# An antibody interface on a bacterial YfcL family protein

A phenylalanine projects from a helix of the target, a bacterial YfcL family protein, with acidic residues to one side and a largely nonpolar helical surface to the other. The binder that addresses this site is an antibody Fv. All structures and effects on binding described here come from computational prediction, not from laboratory measurement.

The target sequence is: MQIERAENLLQWLLSEEDCENDDRRFYCSYLIAHTSLAMSDSVSDSNFFSTMAQSLLETLDKDKLSDQDKTGINSLWLEACDL

The starting Fv is: VH: EVQLQESGPSLVKPSQTLSLTCSVTGDSVSSGAWSWIRKFPGNKLEYMGYIRSDGSTEYHPSLKSRISITRDTSKNQYYLQLNSVTTEDTATYYCASFYGNVWGAGTTVTVSS VL: DIVLTQSPATLSVTPGDSVSLSCRASQSVGIVLHWYQQKSHESPRLLIKYASKRLSGIPSRFSGSGSGTDFTLSINSVETEDFGMYFCQQRLHSLGTFGGGTKLEIK

A model of the two together, with the target as the first chain:
Amino acid sequence: MQIERAENLLQWLLSEEDCENDDRRFYCSYLIAHTSLAMSDSVSDSNFFSTMAQSLLETLDKDKLSDQDKTGINSLWLEACDL
Amino acid sequence: EVQLQESGPSLVKPSQTLSLTCSVTGDSVSSGAWSWIRKFPGNKLEYMGYIRSDGSTEYHPSLKSRISITRDTSKNQYYLQLNSVTTEDTATYYCASFYGNVWGAGTTVTVSS
Amino acid sequence: DIVLTQSPATLSVTPGDSVSLSCRASQSVGIVLHWYQQKSHESPRLLIKYASKRLSGIPSRFSGSGSGTDFTLSINSVETEDFGMYFCQQRLHSLGTFGGGTKLEIK
Repeated sequence: MQIERAENLLQWLLSEEDCENDDRRFYCSYLIAHTSLAMSDSVSDSNFFSTMAQSLLETLDKDKLSDQDKTGINSLWLEACDL
Repeated sequence: EVQLQESGPSLVKPSQTLSLTCSVTGDSVSSGAWSWIRKFPGNKLEYMGYIRSDGSTEYHPSLKSRISITRDTSKNQYYLQLNSVTTEDTATYYCASFYGNVWGAGTTVTVSS
Repeated sequence: DIVLTQSPATLSVTPGDSVSLSCRASQSVGIVLHWYQQKSHESPRLLIKYASKRLSGIPSRFSGSGSGTDFTLSINSVETEDFGMYFCQQRLHSLGTFGGGTKLEIK
């Protein structure tokens, strides 16, 4: 599997999306959307993580997100990358 | 268990403001994210917008100029206000949790002279 | 806007039949595609989220598959309580859009 890490990360996010904390669920849903799109365009985990970094850099500033949301999404992304 | 119930007028005249209330039980309106969704005659569903736990909102682009979603934490309610309605706003209006796992029963609003 | 096209518009079946309902997106939505059931005089009920994740309490005869632009809801051995409308919803960004629905009715 050329994107095994990406698939494990997506499954982890899907599990975390069921949490009771509303902010964390929101951050999960944000990352699930980006992750699933990046996976469809990626041929390797290296390509996937490169695509995700670029996607998040571009969209976190463009989307109407509070500073708290940006911090929360980045923090959750760091958790996901430690898998 | 979380329950949602819509209330408001069933008939509104064109050019007036449609105001609906969603009463939330089993959870605090301030701790969740809450939506308004409507179903037109002909079974077309439209996601109108939502309010998050921090009070921030996002609205459907076609409604941005005339929609407002607000809440009152002391009453555990959130509200839809839709200005300048036309007959094309005739629909069944639902309140729902942001993630779509809990819905109210719906309330049918007719816009007519 | 992302357009979701559901087919067929109406599906007439006998209880016990197995059926598949199609939802096609005008552009990729990854796996951010959800399925709802709405019976007469009821509000919508979320069945499946993220293309294939069945919610707690939803019978195992319901399953979802697909990614990108082509999605399927399958009902294995339709029961009488399954008749009604079925909608797909994409939420790739923010609010999302709904498909036009498939009506599942008794033959």

Residues are numbered sequentially along each chain, without an antibody numbering scheme. In the starting model, heavy-chain Arg52 and Phe98 meet that phenylalanine, target Phe26, while the light chain covers target Leu14, Ile32, Ala33 and Leu37. Each design is made from the running best, initially the starting Fv, and compared with it.

## CDR-L1 and the surrounding contacts

The first design carries light-chain p.Gly30Val and ranks worse. The glycine only grazes target Ser36 and Leu37, whereas valine rests against Ser36. Its neighbour, light-chain Ile31, loses target Leu14 and Ile32 and its backbone hydrogen bond to Ser36. The branched side chain may displace the loop, at a cost that new heavy-chain contacts with target Phe26 and Ser66 do not repay.

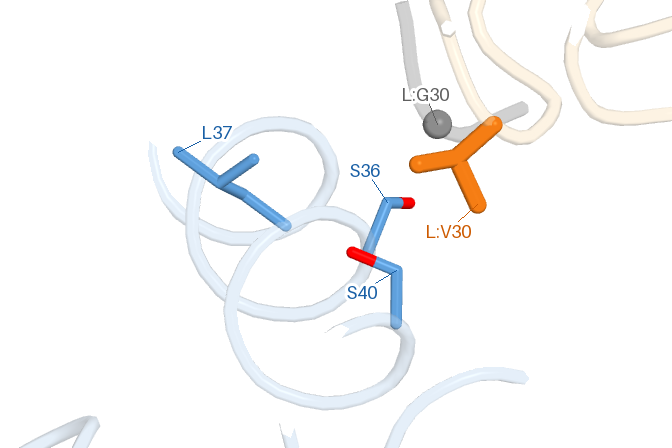
Light-chain p.Gly30Val near target Ser36, Leu37 and Ser40, with the old side chain gray, the new one orange and target residues blue. These views use one predicted model apiece and draw its polar contacts as dashes; only those that persist from model to model count as bonds in the text.

Combining heavy-chain p.Tyr50Ser with light-chain p.Val32Phe and p.Leu92Phe gives a design that is far inferior by the score. The model cannot place it reliably on the target. Originally the tyrosine brushes target Phe26, the valine meets Ala33, and the leucine covers Ala33 and Leu37. The new rings may crowd this closely fitted helix, although no mutation can be blamed individually.

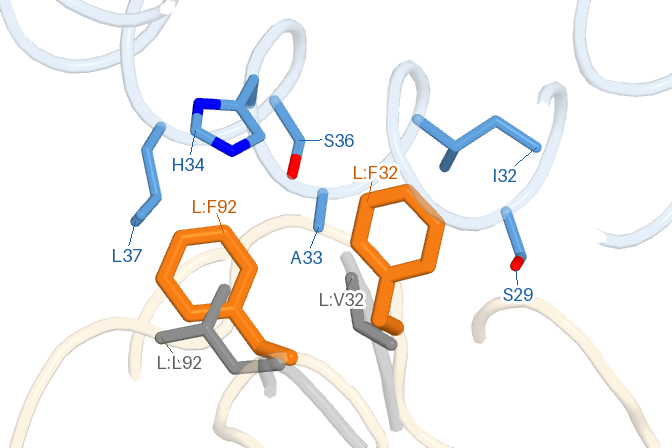
Light-chain p.Leu92Phe and p.Val32Phe, laid onto the earlier pose near target Ala33, Ser36 and Leu37.

Heavy-chain p.Phe98Trp, together with light-chain p.Gly30Tyr and p.Val32Phe, is expected to hurt greatly. Each mutation adds bulk, respectively against target Phe26, beside Ser36 and Leu37, and over Ala33. Overfilling is a plausible cause, but no dependable complex emerges to show it.

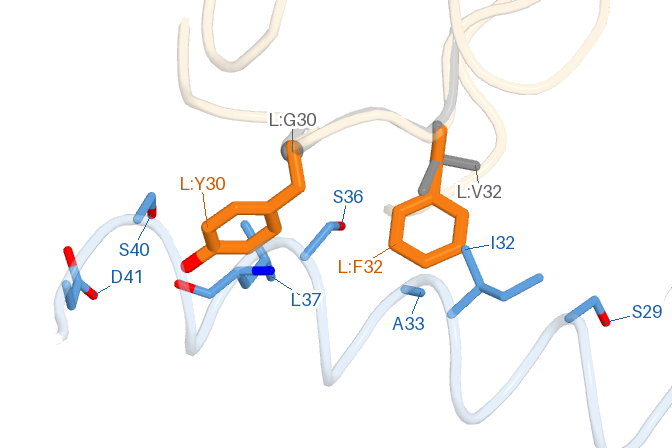
Light-chain p.Val32Phe and p.Gly30Tyr, superimposed on the earlier pose beside target Ala33, Ser36 and Leu37.

With light-chain p.Gly30Asn, p.Ile31Phe and p.Lys49Ala, the design ranks far worse, and its position on the target is uncertain. The isoleucine had nestled among target Leu10, Leu14, Ile32 and Ser36, and the lysine had formed salt bridges to target Glu17 and Asp18. A nonpolar fit and a charge pairing are thus altered together, and their costs cannot be separated. The starting Fv remains the running best.

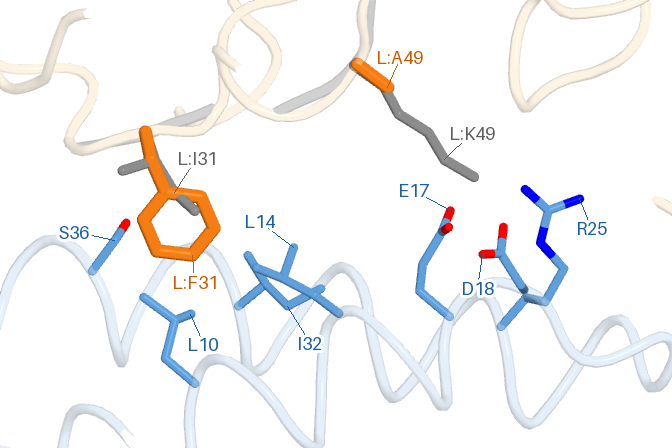
Light-chain p.Ile31Phe and p.Lys49Ala, placed on the earlier pose with target Leu10, Leu14, Glu17, Asp18 and Ile32.

## The polar rim and the binder's tyrosines

Heavy-chain p.Ser56Asn ranks better and becomes the running best. The serine, in CDR-H2, has no steady contact with the target, while asparagine just reaches the loop residue Ser66. A longer polar side chain may suit this rim, though so faint a contact hardly explains the gain.

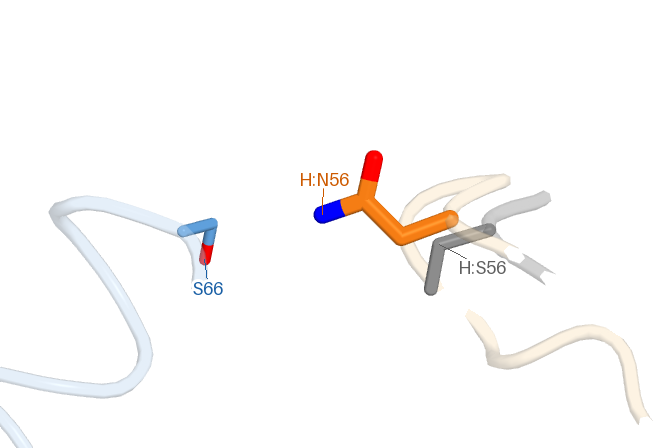
Heavy-chain p.Ser56Asn beside target Ser66.

The design bearing heavy-chain p.Tyr99Leu is far inferior by the score. This CDR-H3 tyrosine lies against target Arg25 and hydrogen-bonds to the backbone of Asp22 and Phe26. Leucine keeps Arg25 and reaches Glu17 but makes neither bond. Elsewhere, light-chain Tyr50 gains a hydrogen bond to target Glu17, and light-chain Ile31 loses target Ile32. Flat rings lie well along arginine side chains, so the change of shape may matter here.

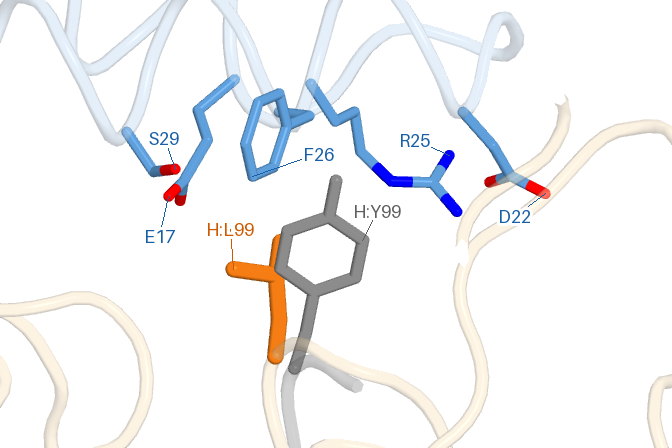
Heavy-chain p.Tyr99Leu among target Glu17, Asp22, Arg25 and Phe26.

Light-chain p.Tyr50Asp also ranks far worse. The CDR-L2 tyrosine spreads across target Leu14, Glu17 and Ile32, and the aspartate design has no trustworthy binding geometry. The mutation probably both uncovers a nonpolar patch and brings a negative charge close to the target's glutamate.

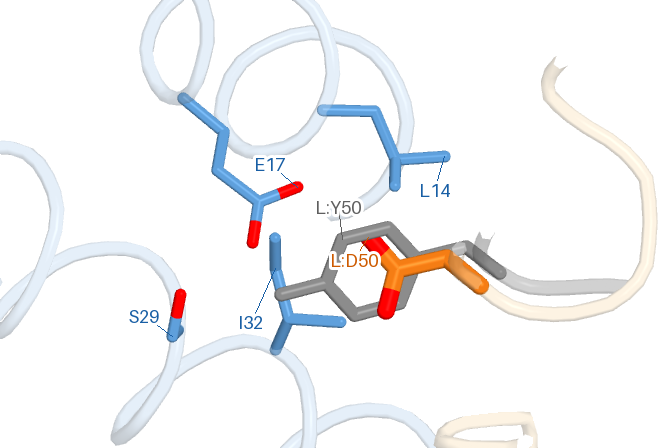
Light-chain p.Tyr50Asp with target Leu14, Glu17, Ser29 and Ile32.

Heavy-chain p.Ser53Glu leaves the ranking about level and is not kept. A hydrogen bond from serine to target Asp23 gives way to a carboxylate near both Asp22 and Asp23. The contacts suggest a penalty and do not explain its absence.

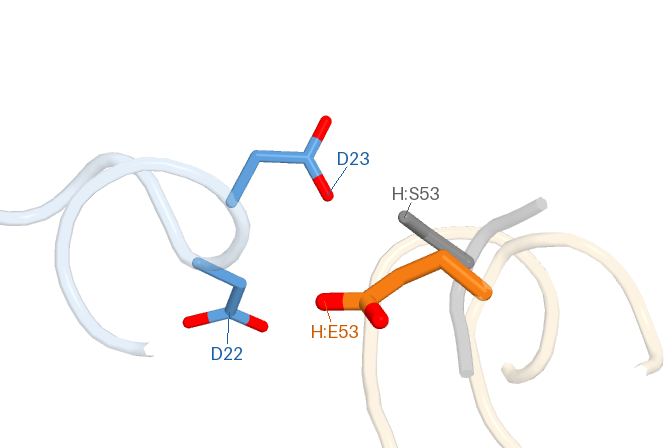
Heavy-chain p.Ser53Glu next to target Asp22 and Asp23.

The combination of heavy-chain p.Gly32Phe and p.Asp54Asn with light-chain p.Gly30Asn is expected to hurt severely, and the model settles on no reliable arrangement. Removing the aspartate should relieve repulsion from target Asp69. However, side chains also replace the glycines that skim target Asp22 on one side and Ser36 and Leu37 on the other. Any of these changes could be responsible.

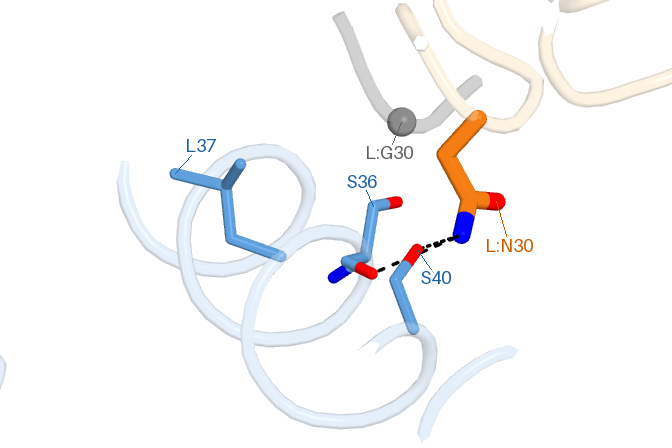
Light-chain p.Gly30Asn near target Ser36, Leu37 and Ser40.

## The light chain over the nonpolar patch

A design with light-chain p.Val29Tyr, p.Ile31Gln and p.Tyr50Ile ranks far worse and cannot be positioned with confidence. The valine is marginal to target Ser36 and Leu37, but the isoleucine and tyrosine jointly cover target Leu14 and Ile32. Making one polar and the other smaller probably spoils that cover, though the mutations are not tested separately.

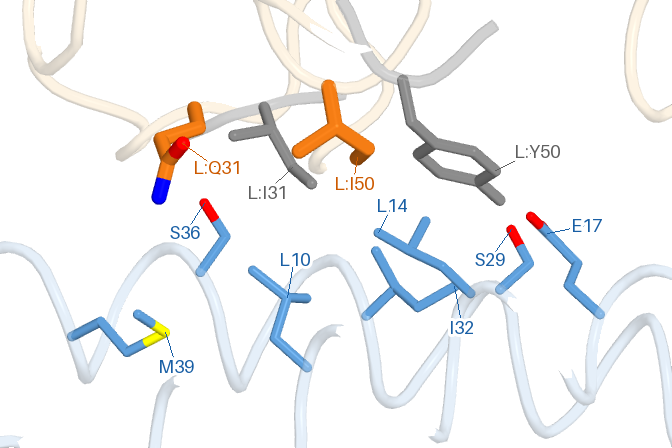
Light-chain p.Ile31Gln and p.Tyr50Ile with target Leu10, Leu14, Glu17 and Ile32.

Light-chain p.Val29Trp, p.Ile31Leu and p.Lys53Ile together prove far inferior by the score. Tryptophan remains as peripheral as valine. Leucine holds target Ser36 but no longer reaches Leu10, Leu14 or Ile32. The new isoleucine touches target Leu14, giving up the lysine's hydrogen bond to that backbone and its salt bridge to Asp18.

Light-chain Lys49 also loses target Glu17, and at target Asp22 heavy-chain Ser53 takes over hydrogen bonding from heavy-chain Tyr99. Added hydrophobicity appears to be no substitute for the original shapes and charges. The running best still differs from the start only by heavy-chain p.Ser56Asn.

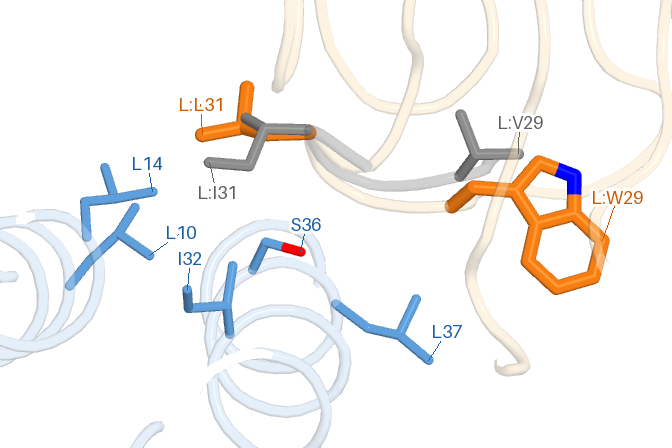
Light-chain p.Ile31Leu and p.Val29Trp near target Leu10, Leu14, Ile32, Ser36 and Leu37.

## Target Phe26 and the flanking surfaces

Heavy-chain p.Arg52Lys is expected to hurt. Arginine lies against target Phe26 and forms salt bridges to Asp23 and Asp69. Lysine retains Phe26 and Asp69 but lets go of Asp23. Since the charge is unchanged, the likely difference is the broad guanidinium group, which can span carboxylates that a compact amine cannot.

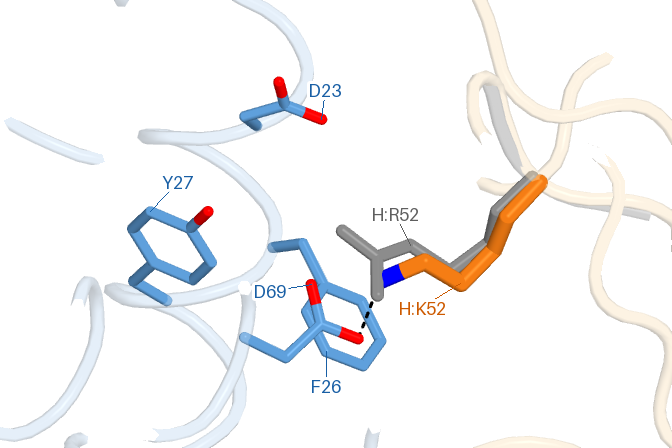
Heavy-chain p.Arg52Lys among target Asp23, Phe26, Tyr27 and Asp69.

Light-chain p.Ser94Glu ranks about the same and is set aside. Serine, in CDR-L3, scarcely reaches target Phe26, whereas glutamate lies against it. The extra contact may be offset by the cost of holding a charge beside a nonpolar ring.

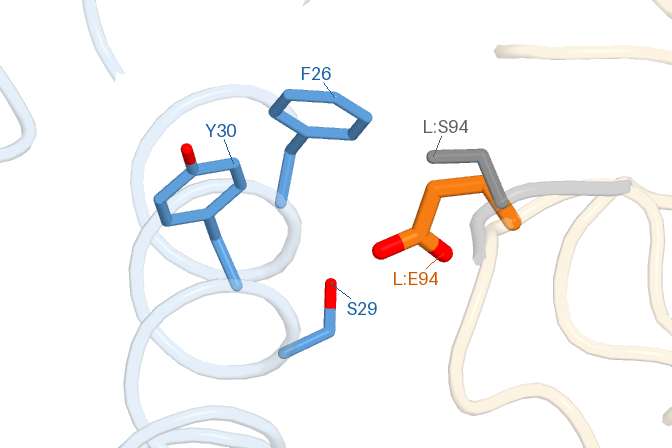
Light-chain p.Ser94Glu with target Phe26, Ser29 and Tyr30.

The score is likewise little changed by heavy-chain p.Tyr50Phe, which is not adopted. Tyrosine makes only glancing contact with target Phe26, and phenylalanine makes no steady target contact at all. The hydroxyl therefore seems to contribute little.

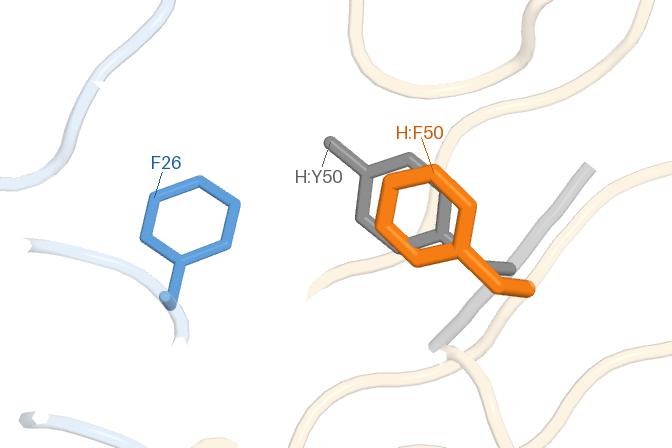
Heavy-chain p.Tyr50Phe near target Phe26.

Light-chain p.Tyr50Glu ranks far worse, with no credible placement on the target. Glutamate is longer than the aspartate tried earlier, yet it too lacks the ring that covers target Leu14 and Ile32, and it too would put an acid near Glu17. Extra reach apparently cannot compensate for the mismatch in chemistry.

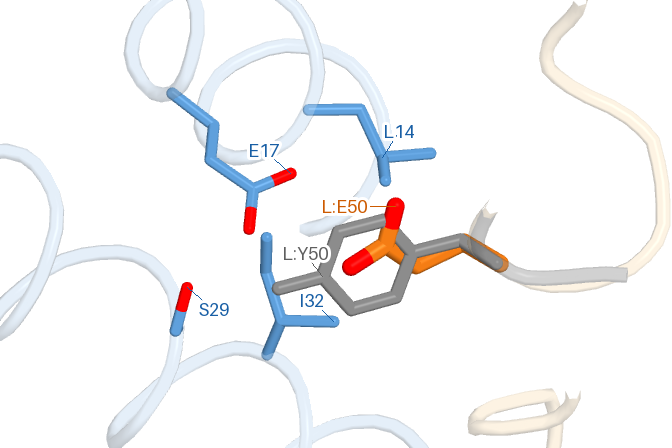
Light-chain p.Tyr50Glu with target Leu14, Glu17, Ser29 and Ile32.

Light-chain p.Ser94Leu is superior by the score and is carried into the running best. Like glutamate, leucine turns the serine's faint touch into firm contact with target Phe26, but it does so with an uncharged hydrocarbon surface. The comparison suggests that this position rewards reach when the side chain is also nonpolar.

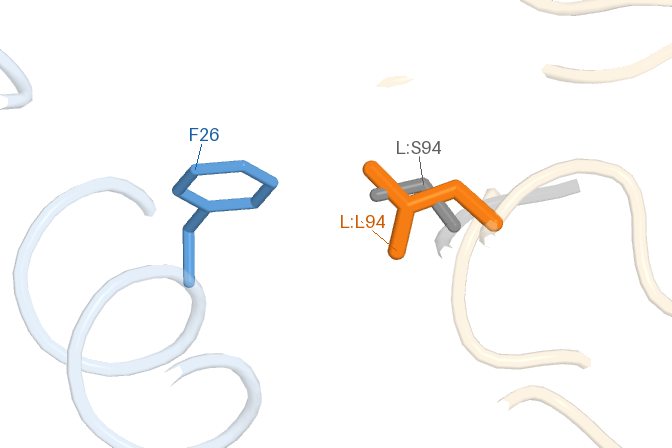
Light-chain p.Ser94Leu beside target Phe26.

Heavy-chain p.Gly32Arg and p.Tyr99Phe, combined with light-chain p.Leu92Val, rank better, and all three enter the running best. Arginine lies along target Asp22, which glycine only skimmed, bringing positive charge to an acidic region without a modelled salt bridge. Phenylalanine gives up the tyrosine's hydrogen bonds but rests against target Arg25 and Phe26. Valine keeps target Leu37 and releases Ala33.

New hydrogen bonds also join heavy-chain Ala33 (through its backbone), Asp54 and Asn56 to target Asp22, Ser66 and the Lys64 backbone, respectively. No single mutation can take the credit. Set beside the leucine design, however, this one suggests that the ring at heavy-chain position 99 matters more than the hydroxyl.

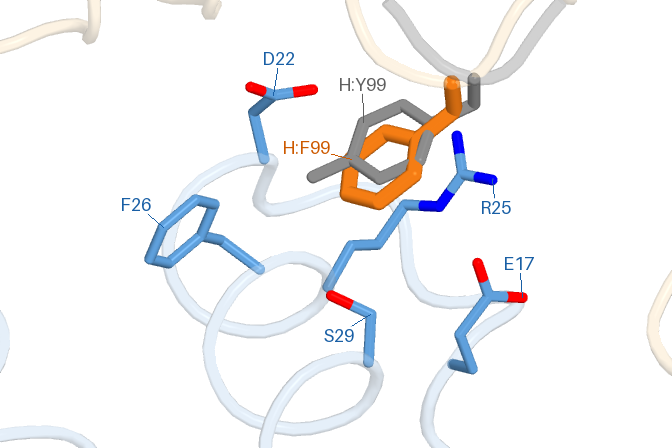
Heavy-chain p.Tyr99Phe among target Glu17, Asp22, Arg25 and Phe26.

Heavy-chain p.Ser53Thr makes no appreciable difference to the ranking, so serine stays. Threonine preserves the hydrogen bond to target Asp23 and adds some packing against it. Together with the glutamate result, this points to a tolerant position.

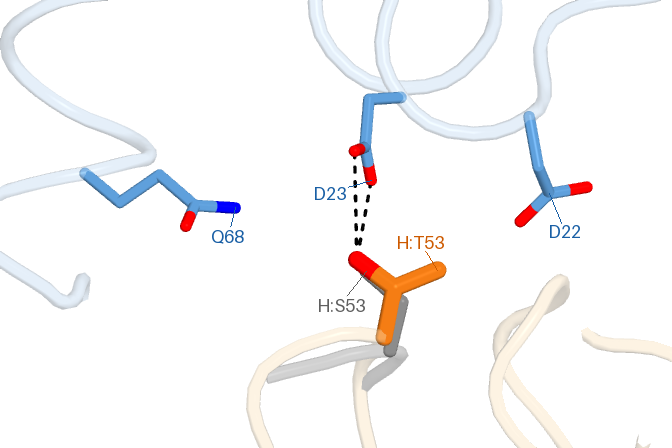
Heavy-chain p.Ser53Thr with target Asp22, Asp23 and Gln68.

## The interface as a whole

The best design overall carries heavy-chain p.Gly32Arg, p.Ser56Asn and p.Tyr99Phe with light-chain p.Leu92Val and p.Ser94Leu. It ranks far better than the start, and its interface is predicted with confidence.

Its sequence is: VH: EVQLQESGPSLVKPSQTLSLTCSVTGDSVSSRAWSWIRKFPGNKLEYMGYIRSDGNTEYHPSLKSRISITRDTSKNQYYLQLNSVTTEDTATYYCASFFGNVWGAGTTVTVSS VL: DIVLTQSPATLSVTPGDSVSLSCRASQSVGIVLHWYQQKSHESPRLLIKYASKRLSGIPSRFSGSGSGTDFTLSINSVETEDFGMYFCQQRVHLLGTFGGGTKLEIK

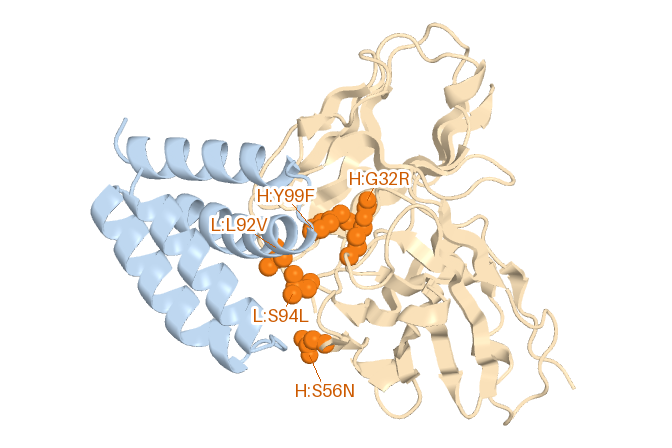
The whole final complex, with the target pale blue, the binder pale orange and side chains that differ from the start as orange spheres.

The predictions favor enclosing target Phe26 with aromatic residues at heavy-chain positions 98 and 99 and leucine at light-chain position 94. Heavy-chain Arg52 completes this enclosure while bridging target Asp23 and Asp69. At the polar rim they favor asparagine at heavy-chain position 56, which in the final model hydrogen-bonds to target Lys64. Arginine at heavy-chain position 32 is supported only as part of a combination.

Over target Leu14 and Ile32, they favor keeping light-chain Ile31 and the ring of Tyr50, with light-chain Lys49 and Lys53 answering the neighbouring target acids, Glu17 and Asp18. Small aliphatic residues at light-chain positions 32 and 92 appear to suit target Ala33 and Leu37, and glycine is best retained at light-chain position 30.

The predictions argue against acids at light-chain position 50, leucine at heavy-chain position 99 and lysine at heavy-chain position 52. They also discourage bulky additions to CDR-L1, although that evidence comes mostly from designs with several mutations.